Researcher: The target is a NUDIX domain-containing protein: MSPVPRLAARVLLLDPADRVLLLRFEDRQTDYAWWTTPGGGIRPGESPEAAARREVAEETGLSELALGPCVWLREFEFTWRGRRYRQREHIFGARVAAFEASRAGFEAQELDLLPEHRWWTAAEIERSRDRFGPRRLGAMLRELLVTGFPAEPIEIGV
The starting design is a 92-residue minibinder: MSSDDGMTAAEYRRDRARRYRRLRRLLREAEEVLRRLEAGEDSPELRARMDELLDEAFDLWFDLFSAIDPDRPAASGGLSALYSLWRRYQRR
How does it sit?

Modeller: Its first helix lays arginines against target Glu55, Glu58, Glu59 and Glu110. Its second helix and the following loop cover the target's strands, including Phe25, Phe76 and Phe78, and its third helix meets target Trp80. All structures and binding outcomes here are computed predictions, not measurements.

Researcher: Take that as the template, the best design so far. Do the swaps Arg24Glu, Ile68Phe and Ala74Gly increase binding, decrease it or leave it unchanged?

Modeller: They decrease predicted binding sharply. Binder residue 24 loses its salt bridge to target Asp112 and puts a negative charge near Glu110. The bulkier Phe68 leaves target Phe76 for Trp80, keeping Phe78, while Gly74 gives up only a faint contact. The pose shifts, and no single swap can be blamed.

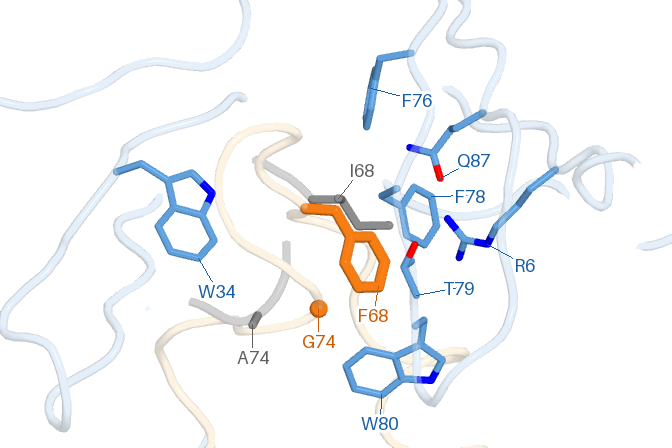
Ile68Phe and Ala74Gly near target Phe76, Phe78 and Trp80, with old side chains gray, new ones orange and target residues blue. Here and below, any dashes link polar atoms that lie close in one sampled model; the description keeps to bonds found in a majority of the models.

Researcher: Are Asp63Lys, Leu64Tyr and Gly77Val likely to strengthen binding?

Modeller: No, they probably weaken it greatly. In the second helix, Lys63 loses the salt bridge to target Arg43 and the backbone hydrogen bond to Gly41. Tyr64 only grazes the target, and the loop's Val77 reaches target Phe25 and Leu113. Charge repulsion from Arg43 may contribute, but the swaps are not separated.

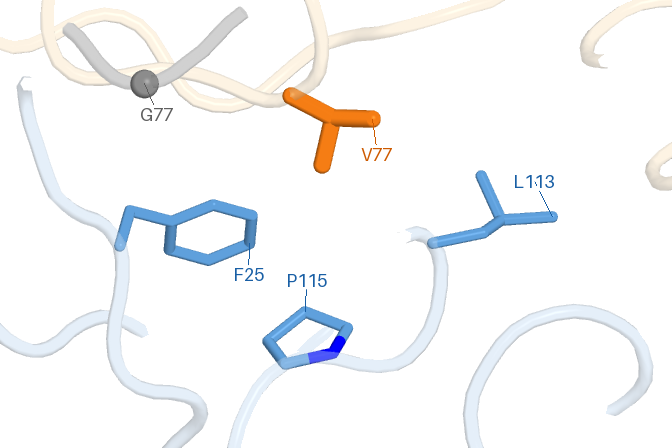
Gly77Val near target Phe25, Leu113 and Pro115, with the old binder laid onto the new pose.

Researcher: Is Arg16His a gain or a loss?

Modeller: Seemingly neither in the prediction. This first-helix arginine forms salt bridges with target Glu55, Glu58 and Glu59. Histidine instead hydrogen-bonds to Glu58 and rests against Phe106. Either those contacts compensate or the salt bridges matter less than they appear to.

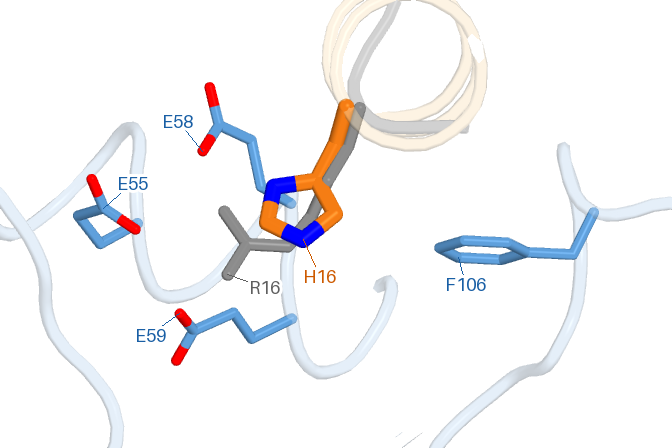
Arg16His beside target Glu55, Glu58, Glu59 and Phe106.

Researcher: Which binds more tightly, the template or a variant with Arg13Gln, Tyr20Glu and Arg24Glu?

Modeller: They are predicted to be equivalent. Gln13 preserves the hydrogen bonds to the backbone of target Glu58, Ser102 and Ala104. Glu20 trades contacts with target Phe106, Leu113 and Leu114 for a salt bridge to Arg103. Glu24 again sits near target Glu110, so that like-charge pairing is tolerable, at least in this combination.

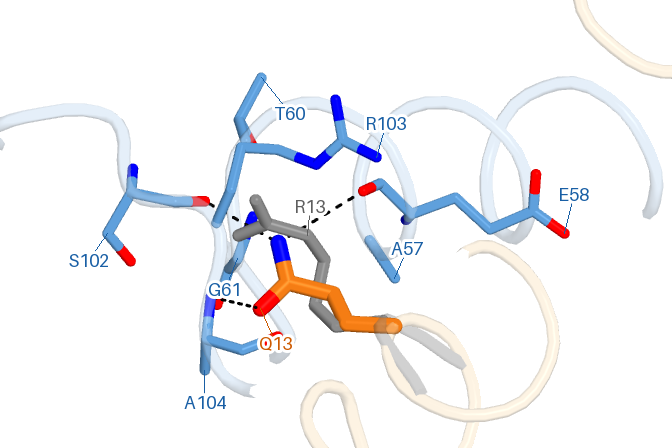
Arg13Gln near target Glu58, Ser102, Arg103 and Ala104.

Researcher: How would you classify the effect of Ser76Ala?

Modeller: Predicted binding is unchanged. This loop serine only brushes target Trp34, and alanine just as lightly brushes Phe25. The hydroxyl appears to contribute little.

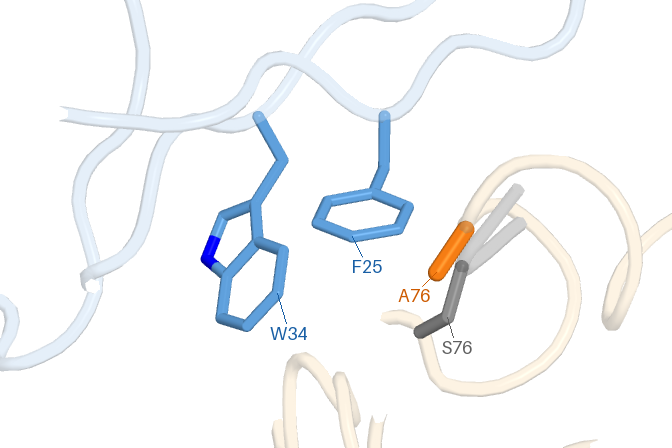
Ser76Ala near target Phe25 and Trp34.

Researcher: Should Phe62Tyr, Ala67Pro and Arg72Asp strengthen binding?

Modeller: No, they are probably neutral. Tyr62 keeps the phenylalanine's contacts, adds target Phe78 and hydrogen-bonds to Gln87. In the loop, Pro67 moves from target Phe25 and Trp34 to Phe76 and Phe78. Asp72 leaves target Tyr32 and hydrogen-bonds to Trp34, but lies near the like-charged Asp27. Gains and costs may cancel.

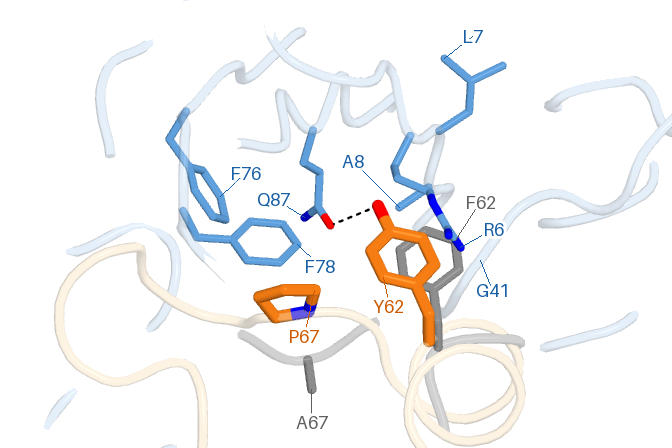
Phe62Tyr and Ala67Pro among target Arg6, Phe76, Phe78 and Gln87.

Researcher: Does Tyr20Val come out as a gain or a loss?

Modeller: Seemingly a gain in predicted binding, and it becomes the template. Tyrosine lies against target Phe106, Leu113 and Leu114, whereas valine meets Glu110 and Leu113. Binder Leu23 now reaches Leu113 too, and binder Arg13 reaches Phe106. A compact nonpolar side chain may let the first helix settle better on this patch.

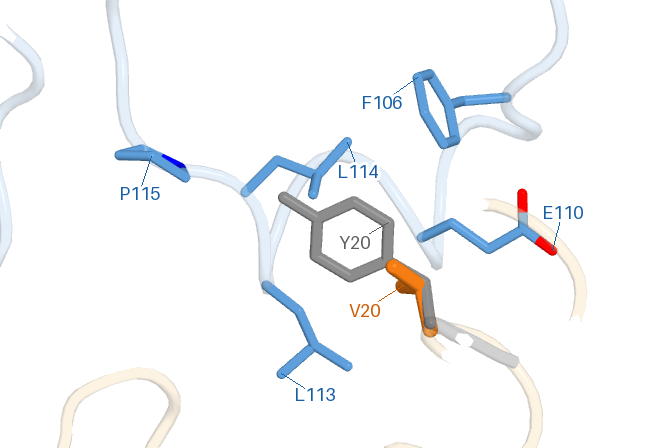
Tyr20Val beside target Phe106, Glu110, Leu113 and Leu114.

Researcher: Compare that template with a variant adding Arg13Glu, Ala75Arg and Tyr83Gly. Which binds more tightly?

Modeller: The template is predicted to. Glu13 loses the hydrogen bonds to the target backbone, plausibly because its carboxylate cannot donate them as arginine and glutamine can. Gly83 gives up contact with target Trp80 and Arg81, and Arg75 finds no lasting partner. Their shares of the loss are unclear.

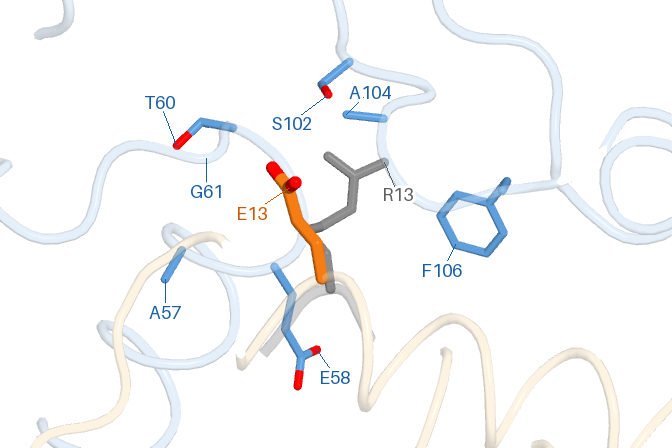
Arg13Glu near target Glu58, Ser102, Ala104 and Phe106.

Researcher: Is binding increased, decreased or unchanged with Phe62Met, Gly78Ser and Trp86Asn?

Modeller: It is predicted to increase, and all three enter the template. The flexible Met62 keeps target Arg6, leaves Gln87, reaches Phe78 and makes a backbone hydrogen bond to Gly41. In the third helix, Asn86 nestles against target Trp80 and hydrogen-bonds to Arg81, which the tryptophan only grazes in the previous template. Ser78 makes only faint contacts. Better fit at 62 or 86 is plausible, but the credit belongs to the set.

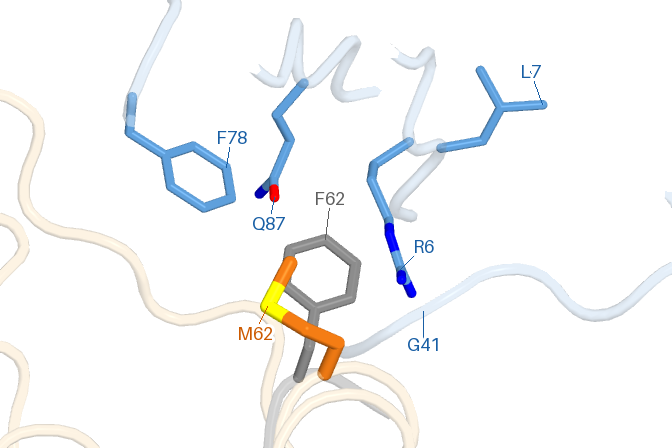
Phe62Met among target Arg6, Gly41, Phe78 and Gln87.

Researcher: Are Ser66Asp, Leu82Met and Tyr83Trp likely to tighten binding?

Modeller: No, they probably weaken it. The loop's Asp66 gains a salt bridge to target Arg6, but binder Asp59 loses its own, so the charges may simply compete. Met82 and Trp83 both stay against target Trp80, although residue 83 no longer hydrogen-bonds to the backbone of target Thr79.

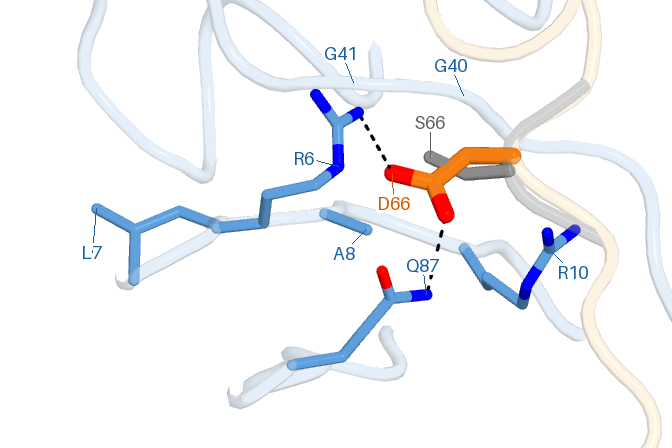
Ser66Asp near target Arg6, Arg10, Gly40 and Gln87.

Researcher: Are Ile68Val, Asp69Ile and Leu82Phe a gain or a loss?

Modeller: Seemingly a large loss in predicted binding. Val68 still meets target Phe76 and Phe78, and Phe82 still meets Trp80. Ile69 stays against target Tyr32 and Trp34 but cannot keep the aspartate's hydrogen bond to Tyr32. That loss and a looser fit at 68 are candidates, though such similar contacts hardly explain the size of the drop.

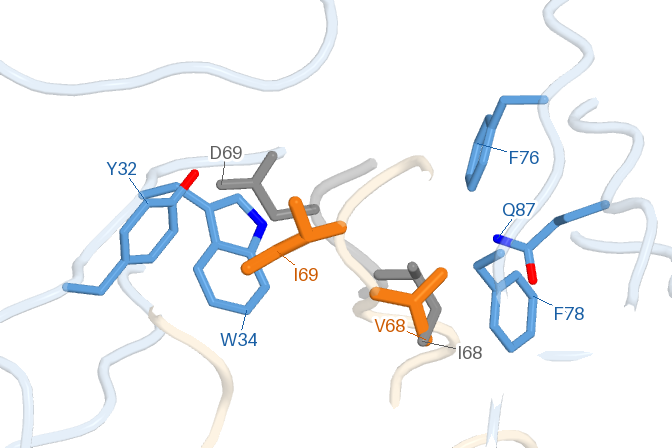
Ile68Val and Asp69Ile beside target Tyr32, Trp34, Phe76 and Phe78.

Researcher: Which holds the target more tightly, the template or a variant with Ala67Lys, Ile68Val and Leu82Gln?

Modeller: The template, by a wide predicted margin. Its residues at these positions lie against target Phe25, Phe76, Phe78 and Trp80. The variant cannot be placed reliably, so its contacts are unknown. Charged or polar side chains may suit these aromatic surfaces poorly, and Val68 is again a suspect.

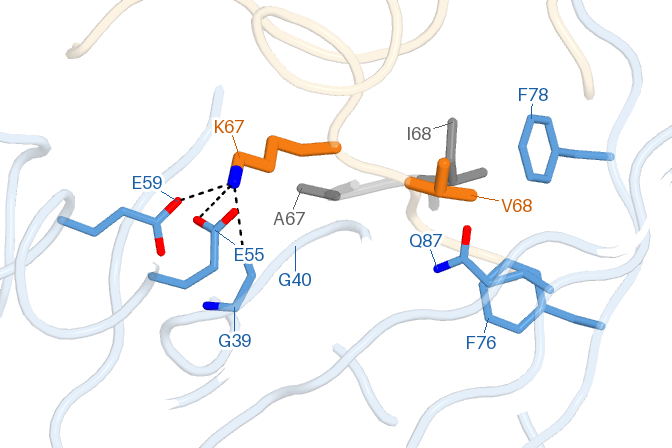
Ala67Lys and Ile68Val with target Glu55, Glu59, Phe76 and Phe78.

Researcher: How would you classify Ala67Leu alone?

Modeller: Predicted binding is greatly decreased. Alanine touches target Phe25, and leucine extends to Trp34 and Thr36 as well. However, binder Asp69 no longer nestles against target Tyr32, and binder Pro73 leaves Phe78. A longer side chain probably displaces the loop, which fits the lysine result and the tolerance of compact proline.

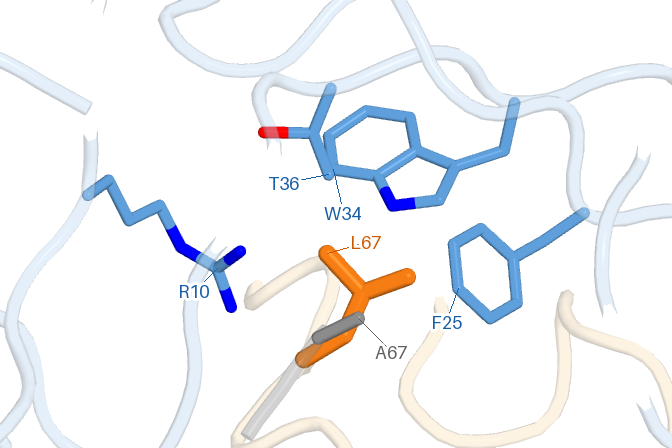
Ala67Leu among target Arg10, Phe25, Trp34 and Thr36.

Researcher: Would Arg21Tyr, Ser84Ala and Gln90Arg strengthen binding?

Modeller: No, they are probably neutral. Tyr21 gives up the salt bridge to target Glu110, suggesting that it is dispensable. In the third helix, Ser84 and Gln90 only skim the target and their replacements have no stable partners, so little seems at stake.

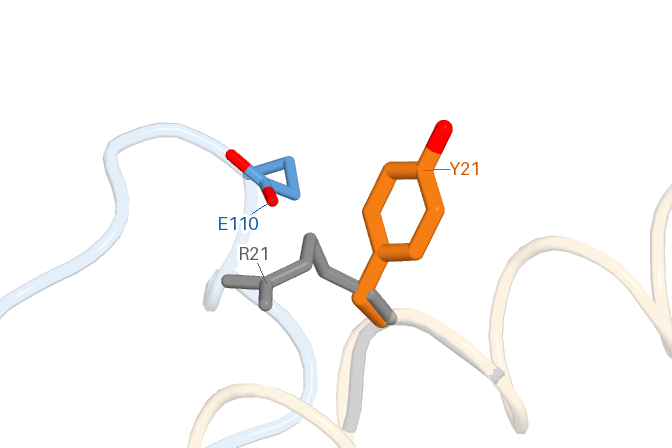
Arg21Tyr beside target Glu110.

Researcher: Is Tyr83Asn by itself a gain or a loss?

Modeller: Seemingly a loss in predicted binding. Asparagine hydrogen-bonds to target Asp27, but abandons the tyrosine's contact with Trp80 and its hydrogen bond to the Thr79 backbone. The variants carrying glycine or tryptophan here also fall behind, which suggests the site wants both a ring and a well-placed hydroxyl.

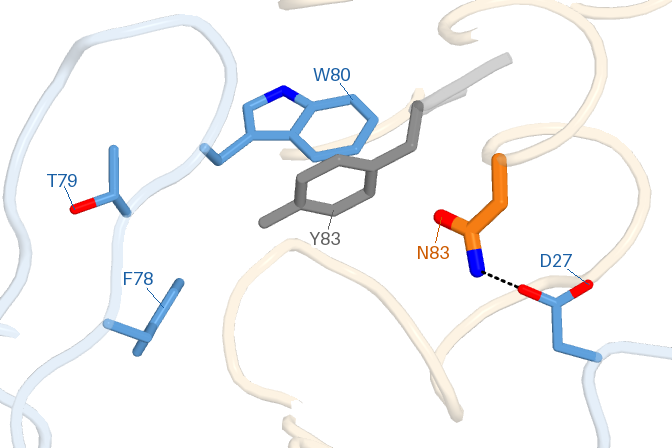
Tyr83Asn near target Asp27, Thr79 and Trp80.

Researcher: Which binds more tightly, the Asp63Tyr variant or the template?

Modeller: Neither, as modelled. Tyrosine replaces the salt bridge to target Arg43 by lying against that residue, and it keeps the backbone hydrogen bond to Gly41. The negative charge therefore seems optional. The earlier lysine variant loses both interactions, though its other swaps cloud the comparison.

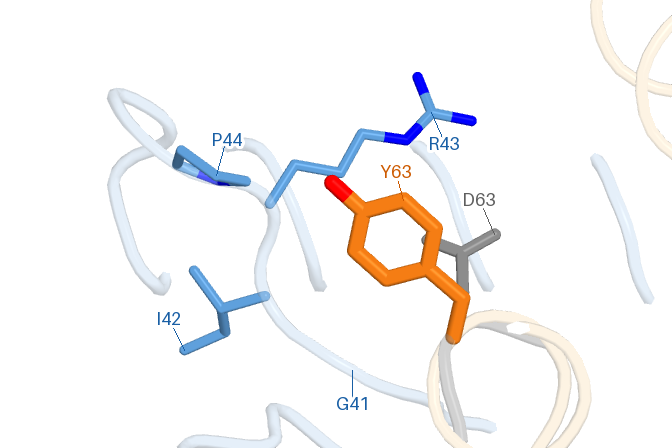
Asp63Tyr beside target Gly41 and Arg43.

Researcher: Do Arg21Leu, Asp51Glu and Asp71Phe increase binding, decrease it or leave it unchanged?

Modeller: They leave predicted binding unchanged. Each trades a salt bridge for simple contact with the same target residue: Leu21 with Glu110, Glu51 with Arg81, and Phe71 with Arg135. Phe71 also reaches target Val158. These charge pairs appear replaceable.

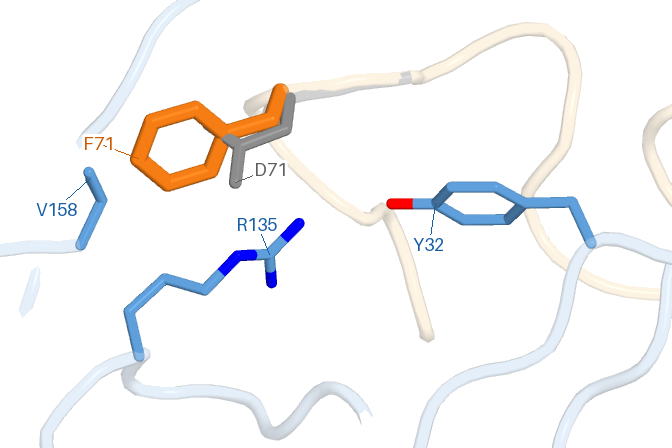
Asp71Phe near target Tyr32, Arg135 and Val158.

Researcher: Which design is best overall, and what does this target want?

Modeller: The best carries Tyr20Val, Phe62Met, Gly78Ser and Trp86Asn. It is predicted to bind better than the start, with a confidently modelled interface: MSSDDGMTAAEYRRDRARRVRRLRRLLREAEEVLRRLEAGEDSPELRARMDELLDEAFDLWMDLFSAIDPDRPAASGSLSALYSLNRRYQRR

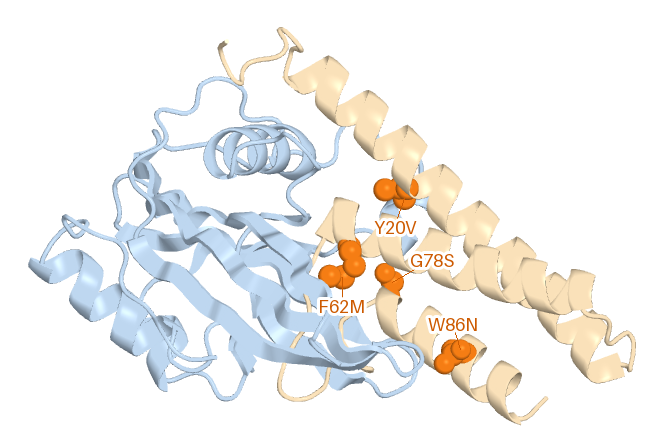
The final complex, with the target pale blue, the binder pale orange and side chains that differ from the start as orange spheres.

Modeller: The predictions favor a close fit to the target's aromatic surfaces. The binder loop does best with a compact residue at 67 by target Phe25, and probably with Ile68 against Phe76 and Phe78 and Asp69 bonded to Tyr32, although those two change only alongside other swaps. In the third helix, the predictions favor Tyr83, which spans target Trp80 and the Thr79 backbone. Met62 by target Phe78 and Asn86 by Arg81 are favored as part of a set with Ser78.

On the first helix, they favor a small nonpolar residue at 20 by target Leu113, and probably a hydrogen-bond donor at 13 for the target backbone. Salt bridges from binder positions 16, 21, 51, 63 and 71 look replaceable. The clearest things to avoid are a long side chain at 67 and the loss of tyrosine at 83, even when the replacement offers new contacts.